# A minibinder for an acidic face of a DUF3969 protein

An aspartate stands on a helix of the target, a bacterial DUF3969 family protein, with glutamates on either side and leucine and isoleucine side chains close by. The binder is a 79-residue minibinder whose first and second helices lie against this face.

Target sequence: MILEKNIDIVGERAILLMALGSLRALEHKVITIDESQRILFSPYISTHLEKNKVDERIIDIIIECCELEDIFELIPTKYMQTLQILQNRIIEILKQYDEETRKRWVIIDEG

Starting binder: NPYIAMMLVFEKRHTRLTQEYAKTQSEEDKPDMLLLVQRQLQKVEDFVEENKDKGMTEEQAAGFQKIKQQLKELIAALQ

Co-folded model of the target and the binder:
């Protein structure tokens, strides 16, 4: 699957884009929290990112996204705010990638 | 190792909750934080119970006990 290879800066950016898309999909109820866990927001994924020494900021975001179920169940009035806060954190990191990284192919393996 | 991986997850969560507590200025937000920290403590307890007979070393068990103690201290601070 997508995360089977060595995770470089392009892969880190791809993970952030998938996380952003998943959070937006949750906001619009296009996916469920359970679906988001199978896509990206699970301890299995965060542990895999740790093993690959991915940027800690990304790992921290994924770990916090794993807590969305608890927020929905225990403090549901803050759920939508939490989705928005996480999206904004991802956007701020995405703004920091340089032009060389942003020009590279994400889906096609450049070798 | 799944026990080391989960300890890291729980440690990072505790760190984040501690940072959120340090930023919390409103008495209204403390009950919400308390609920989240209590849920996290329950998750650590459940993980240890589910895995106690599945090859967890004494060192690993001590690591989870340390995390539980840290969460209990945060709970006390929130009350």
């Amino acid at each position: 699957m997508i995360l089977e290879k060595n995770i470089d800066i392009v892969g880190e950016r791809a993970i952030l884009l998938m996380a952003l898309g998943s959070l937006r999909a949750l906001e619009h109820k296009v996916i469920t929290i359970d679906e988001s866990q199978r896509i990206l927001f699970s301890p299995y994924i965060s542990t895999h990112l740790e093993k690959n020494k991915v940027d800690e900021r990304i790992i921290d975001i994924i770990i916090e996204c794993c807590e969305l179920e608890d927020i929905f169940e225990l403090i549901p009035t803050k759920y939508m705010q939490t989705l928005q806060i996480l999206q904004n954190r991802i956007i701020e990191i995405l703004k920091q990638y340089d032009e060389e990284t942003r020009k590279r192919w994400v889906i096609i393996d450049e070798g | 190792n799944p026990y080391i991986a989960m300890m890291l997850v729980f440690e990072k969560r505790h760190t984040r909750l501690t940072q959120e507590y340090a930023k919390t200025q409103s008495e209204e937000d403390k009950p919400d934080m308390l609920l989240l920290v209590q849920r996290q403590l329950q998750k650590v307890e459940d993980f240890v119970e589910e895995n106690k007979d599945k090859g967890m070393t004494e060192e690993q068990a001590a690591g989870f006990q340390k995390i539980k103690q840290q969460l209990k201290e945060l709970i006390a601070a929130l009350q």

That aspartate is the target's Asp70. Each trial mutates the incumbent, the best binder so far. All structures and effects on binding here are a prediction model's judgments, not measurements.

## The second helix and the patch around Asp70

What happens when D29M and L36V are made together? The calculation strongly disfavors the pair, and no reliable complex emerges. Binder Asp29 gives up a salt bridge to target Lys78, while valine shortens a side chain that rests on target Asp70 and Ile75. Either loss could be responsible.

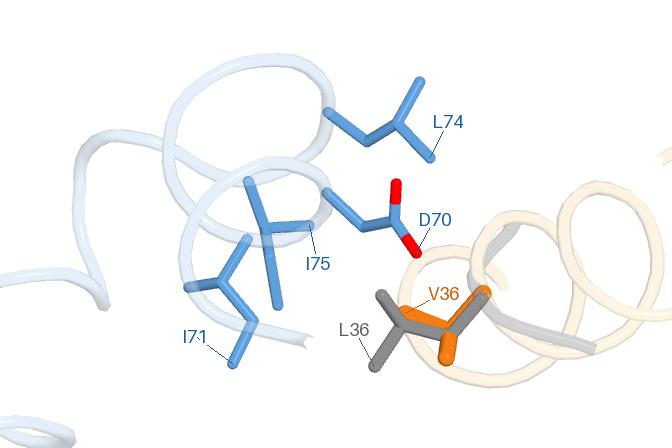
L36V laid onto the earlier pose near target Asp70, Ile71, Leu74 and Ile75, with the old side chain gray, the new one orange and target residues blue. Dashes in these pictures mark polar contacts in a single prediction; only those that persist from model to model count as bonds in the text.

How does R39N fare? It is predicted to bind worse. Binder Arg39 lies against target Asp70 and Leu74 and forms salt bridges with Asp70 and Glu73. Asparagine still touches Leu74 and hydrogen-bonds to Asp70, but it probably lacks the reach and charge this acidic patch favors.

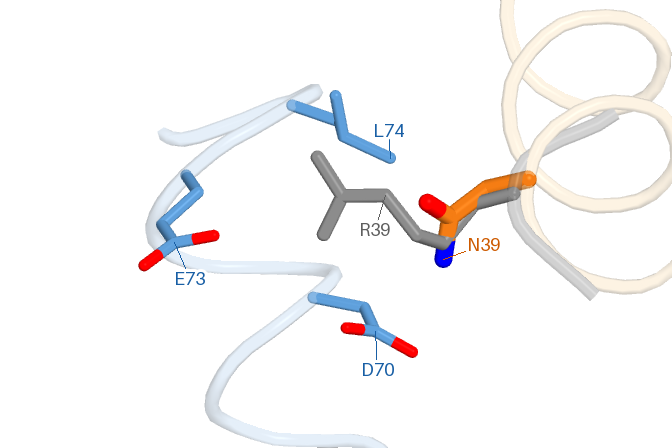
R39N beside target Asp70, Glu73 and Leu74.

What comes of K12R with L36S? Predicted binding is far worse, and the binder cannot be placed with confidence. Its Lys12 pairs with target Glu56 and Asp60 and leans on Ile63. Arginine keeps that charge, whereas serine strips the nonpolar bulk from position 36. That makes L36S the likelier cause, though it is not tested alone.

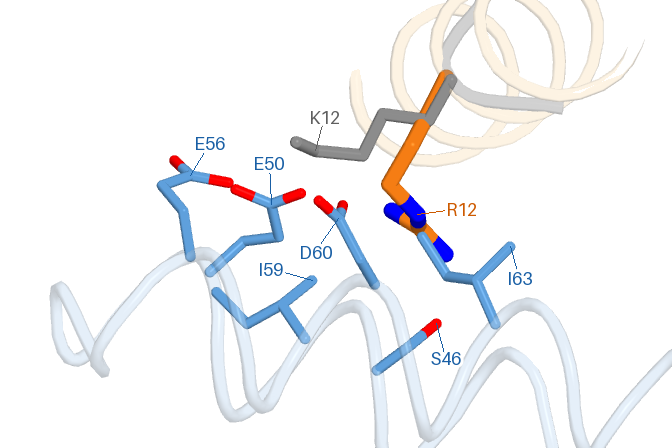
K12R laid onto the earlier pose near target Glu50, Glu56, Asp60 and Ile63.

What about E20K with L36F? The calculation favors this pair, which becomes the incumbent. Binder Phe36 rests on target Glu67 and Asp70, where leucine met Asp70 and Ile75. Position 20 has no lasting contact before or after, although a positive charge may suit so acidic a target. The binder also shifts: its Met6 gains contact with target Tyr44 and Thr47, and its Lys12 loses its salt bridges. Neither mutation can be credited alone.

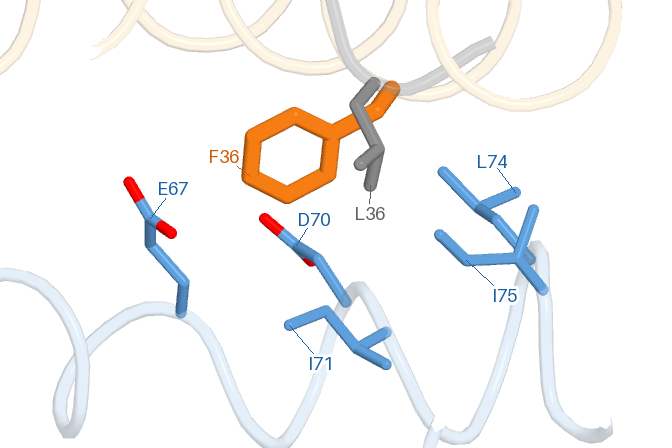
L36F among target Glu67, Asp70, Ile71, Leu74 and Ile75.

How does the incumbent respond to F36L with K43A? It is predicted to bind much worse, with no dependable pose. The binder loses the ring that lay on target Glu67 and Asp70, along with the salt bridge from its Lys43 to Asp70. Since leucine worked at position 36 in the starting design, suspicion falls on the lost lysine.

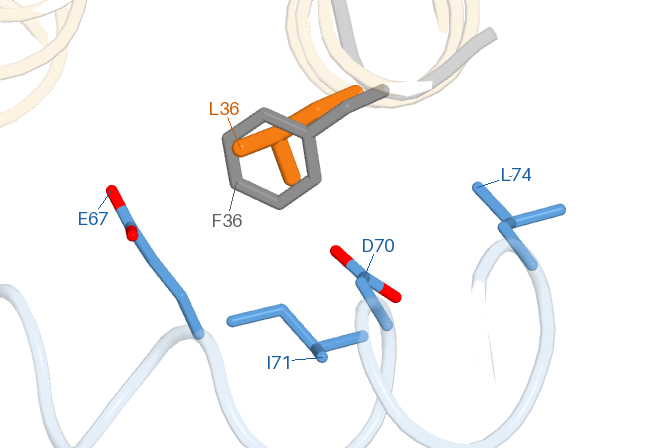
F36L laid onto the earlier pose near target Glu67, Asp70, Ile71 and Leu74.

## The first helix along the target's Pro43 and Ile63

What does H14L do? The calculation strongly disfavors it and finds no convincing complex. Binder His14 touches target Ile63 and Glu67 and hydrogen-bonds to the glutamate. Leucine cannot make that bond, and its shape may fit this spot less well than a flat, polar ring.

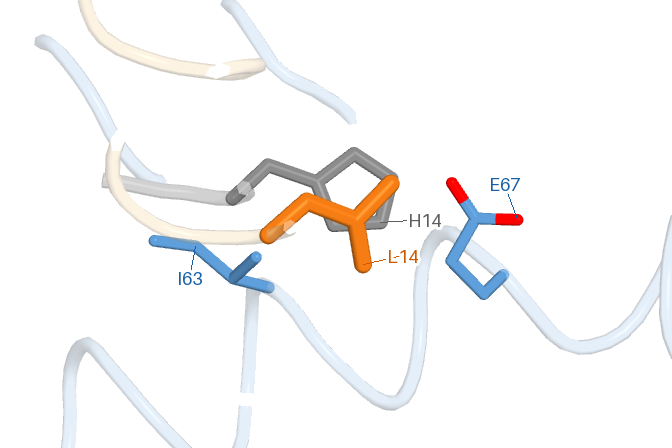
H14L beside target Ile63 and Glu67.

How do M6K and F36H work out together? Predicted binding falls sharply, leaving the pose uncertain. Binder Met6 spreads over target Pro43, Tyr44 and Thr47, and binder Phe36 covers Glu67 and Asp70. Both replacements make a packing side chain more polar, which may explain the result, but their effects cannot be separated.

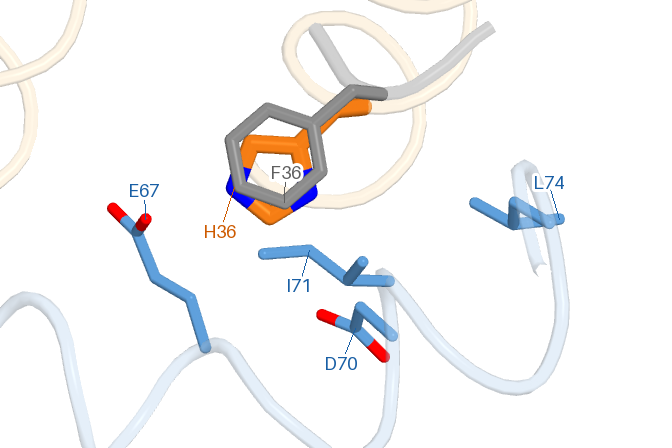
F36H laid onto the earlier pose near target Glu67, Asp70, Ile71 and Leu74.

What is the effect of F10L? This variant is predicted to bind far worse and has no trustworthy placement. Binder Phe10 nestles against target Pro43, Ile63 and Cys66. Leucine is also hydrophobic, so this nonpolar patch seems to need the ring's size and shape as well.

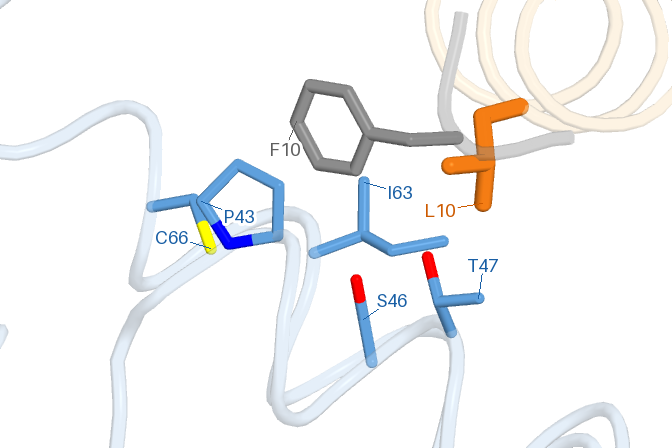
F10L among target Pro43, Ser46, Thr47, Ile63 and Cys66.

Where do H14R and Y21E lead? They are heavily disfavored by the calculation, again without a credible complex. Arginine could in principle pair with target Glu67, but it replaces the compact ring of binder His14 with a long, flexible chain. Binder Tyr21 hydrogen-bonds to target Glu64 and Arg89, and its replacement puts an acid near Glu64. Either change could contribute.

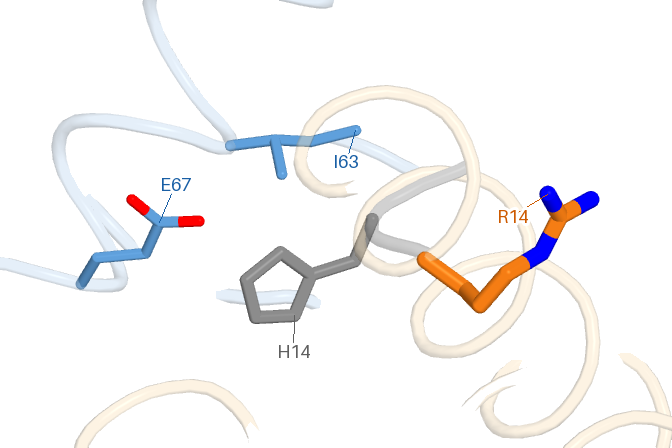
H14R laid onto the earlier pose near target Ile63 and Glu67.

What follows from R13K? Binding is predicted to be much worse, and no firm pose is found. In this incumbent, binder Arg13 forms salt bridges with target Glu50, Glu56 and Asp60 and lies along Ile59 and Ile63. Lysine keeps the charge without arginine's broad tip, but the contacts alone do not explain so large a drop.

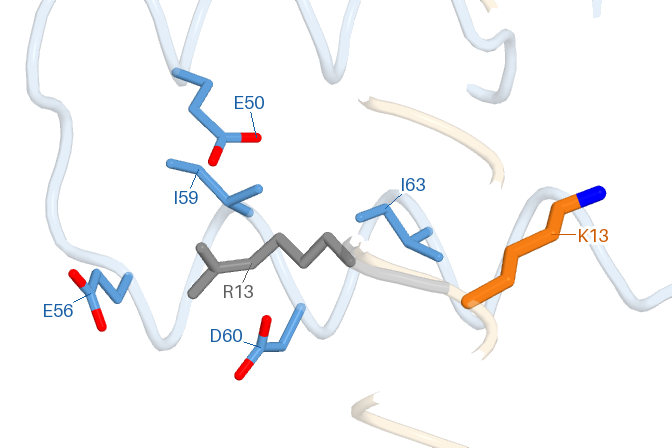
R13K laid onto the earlier pose near target Glu50, Glu56, Ile59, Asp60 and Ile63.

What do V9Q and E11F bring? The pair is predicted to bind better and is carried forward. Binder Gln9 keeps valine's packing on target Thr47 and Glu50 and adds a hydrogen bond to Glu50. Position 11 has no lasting contact either way, though it sheds a negative charge. Elsewhere, binder Gln40 gains a hydrogen bond to target Asp70, and the backbone of binder Met6 loses its bond to target Thr47. Gln9 offers a plausible explanation, but no variant isolates it.

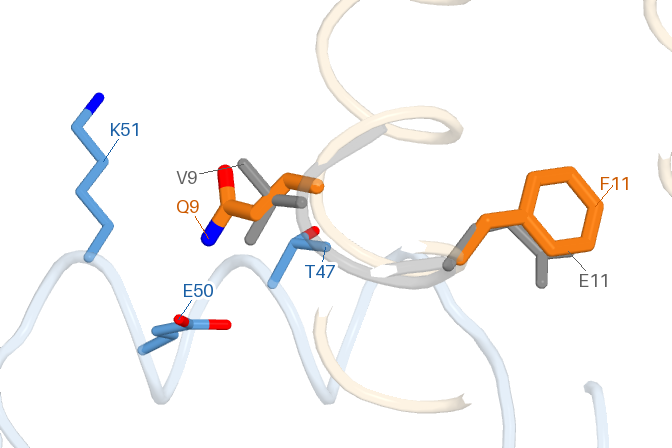
V9Q and E11F, with target Thr47, Glu50 and Lys51.

## The target's Ile71 and Ile75

How does F36L fare on its own? The calculation favors it, making this the new incumbent. Binder Leu36 trades the ring's contact with target Glu67 for Ile71 and Ile75 while staying on Asp70. These nonpolar partners probably suit it well, even though binder Gln40 loses its hydrogen bond. The result adds to the case against K43A, although that earlier trial used a different incumbent.

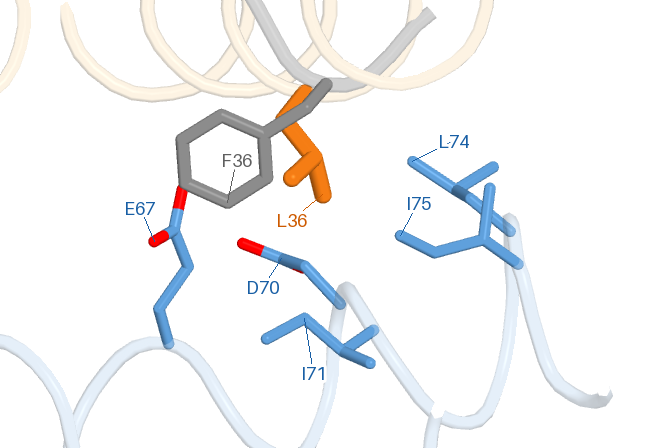
F36L among target Glu67, Asp70, Ile71, Leu74 and Ile75.

## The acidic stretch from the target's Glu50 to Glu64

What happens with M6N and R13W? Predicted binding is about the same, so the incumbent stays. Binder Asn6 keeps target Thr47, leaves Pro43 and Tyr44, and hydrogen-bonds to Lys51. Binder Trp13 replaces arginine's salt bridges with packing on target Glu50 and Glu56 and a hydrogen bond to Asp60, still covering Ile59 and Ile63. New contacts may offset the lost ones.

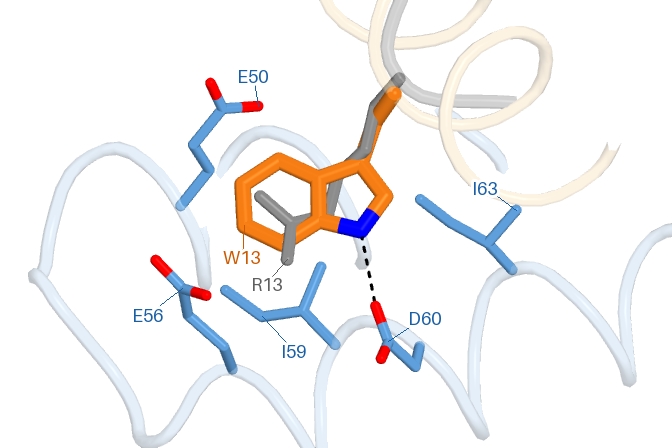
R13W among target Glu50, Glu56, Ile59, Asp60 and Ile63.

What does R16K change? The calculation is essentially indifferent, and the mutation is not kept. Binder Arg16 only grazes target Glu50, and lysine makes no lasting contact, so there seems little to lose.

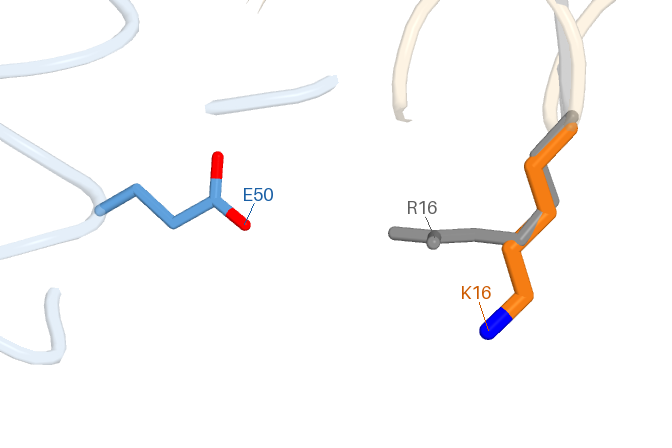
R16K near target Glu50.

What about R13A with D32N? Predicted binding holds roughly level, and the incumbent remains. Binder Ala13 loses the salt bridges and merely brushes target Glu50 and Ile63. Binder Asn32 still rests on target Ile75, but neither it nor binder Asp29 now pairs with target Lys78. Binder Leu17 gains contact with target Glu64, which hardly explains why these losses cost so little.

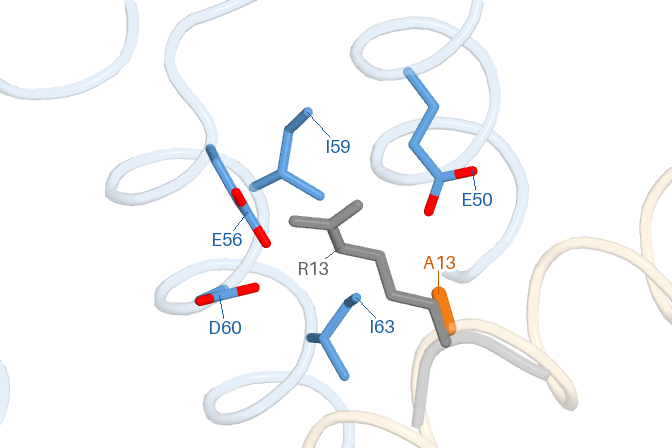
R13A near target Glu50, Glu56, Ile59, Asp60 and Ile63.

How do R16K and Y21E combine? The calculation sees little difference, and neither is adopted. Binder Lys16 again has no lasting contact, and binder Glu21 gives up tyrosine's packing and hydrogen bond with target Glu64. That contact appears dispensable here, which points toward H14R as the problem in the earlier pairing.

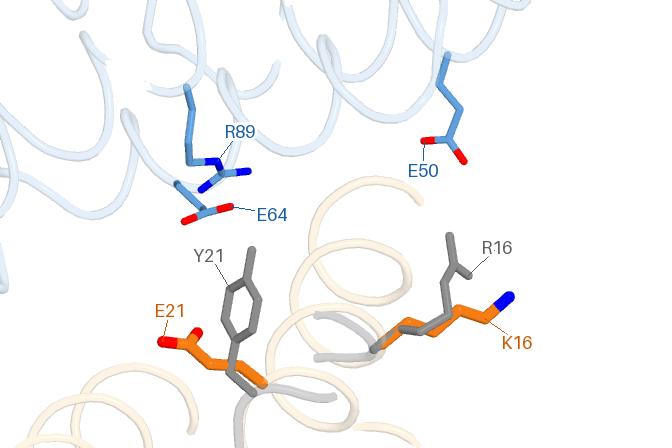
Y21E and R16K, with target Glu50, Glu64 and Arg89.

## The target's Glu73, Leu74 and Ile63

What results from L35E with R39L? The pair is predicted to bind far worse. Binder Leu39 keeps the packing on target Asp70 and Leu74 but loses the salt bridges to Asp70 and Glu73. Position 35, only lightly in contact before and after, brings another acid toward this acidic face. The result fits a need for charge at position 39, though L35E may share the blame.

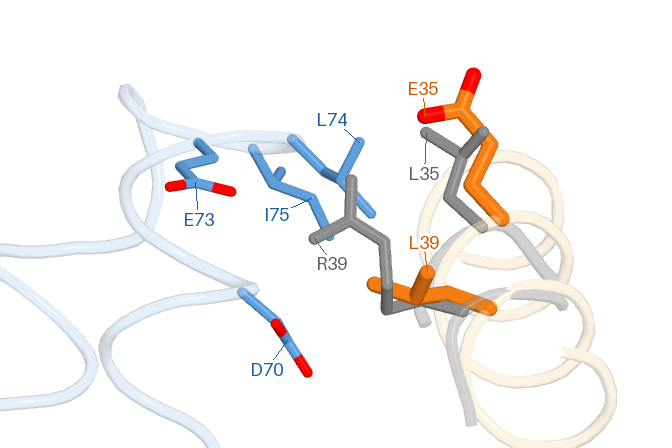
R39L and L35E, with target Asp70, Glu73, Leu74 and Ile75.

How does H14L go with R39H? The calculation strongly disfavors the combination. Binder Leu14 loses hold of target Ile63 and Glu67. Binder His39 touches target Leu74 and hydrogen-bonds to Asp70, but the salt bridges disappear. The pose shifts too, taking binder Met6 off target Pro43, Tyr44 and Thr47. Both positions have proved sensitive alone, so both probably contribute.

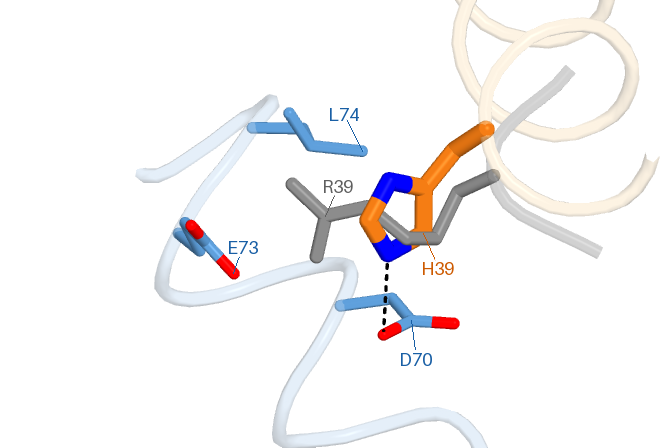
R39H beside target Asp70, Glu73 and Leu74.

What does R13A do by itself? Predicted binding is nearly unchanged, and the incumbent stands. Binder Ala13 again only skims target Glu50 and Ile63, while binder Leu17 picks up target Glu64. Arginine's salt bridges therefore seem optional in this design. The drop with R13K may reflect lysine itself or the earlier incumbent.

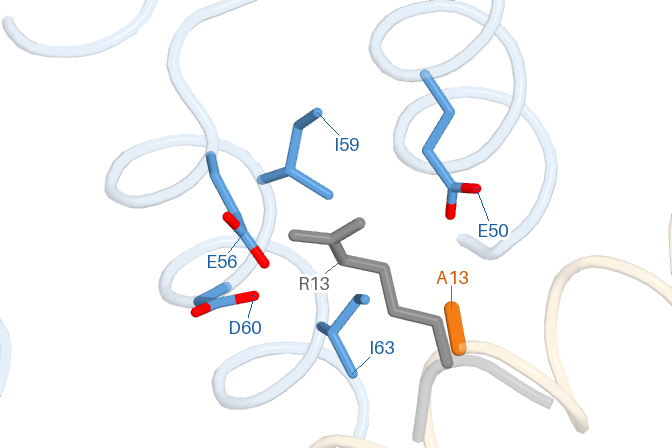
R13A near target Glu50, Glu56, Ile59, Asp60 and Ile63.

## The interface as a whole

The best design comes from the trial of F36L alone. It carries V9Q, E11F and E20K, with the original leucine restored at position 36. It is predicted to bind far better than the starting design, with a confidently modelled interface.

Final binder: NPYIAMMLQFFKRHTRLTQKYAKTQSEEDKPDMLLLVQRQLQKVEDFVEENKDKGMTEEQAAGFQKIKQQLKELIAALQ

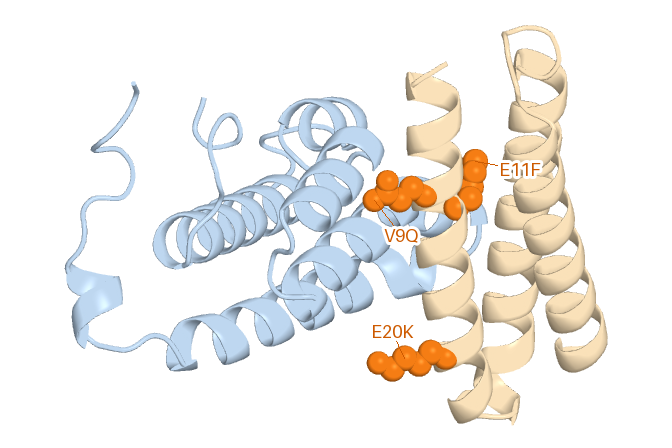
The final complex, with the target pale blue, the binder pale orange and side chains that differ from the start shown as orange spheres.

What does this target want from a binder? On the first helix, the predictions favor the aromatic ring of Phe10 against target Pro43, Ile63 and Cys66, and the polar ring of His14 against target Ile63 and Glu67. On the second, they favor Leu36 against target Ile71 and Ile75, and the long, positive Arg39 reaching target Asp70 and Glu73. Binder Lys43 probably helps at Asp70 too. Gln9, which hydrogen-bonds to target Glu50, is favored together with Phe11, and Lys20 likewise has support only from a paired change.

Binder positions 13, 16, 21 and 32 tolerate some substitutions in the best design, so a modelled salt bridge or hydrogen bond is not always essential. The predictions argue against leucine at binder positions 10 and 14, shorter neutral residues at 39 and, in the incumbent where it is tried, lysine at 13. On the weaker evidence of paired mutations, they also discourage small or polar residues at 36 and the loss of the binder's Lys43.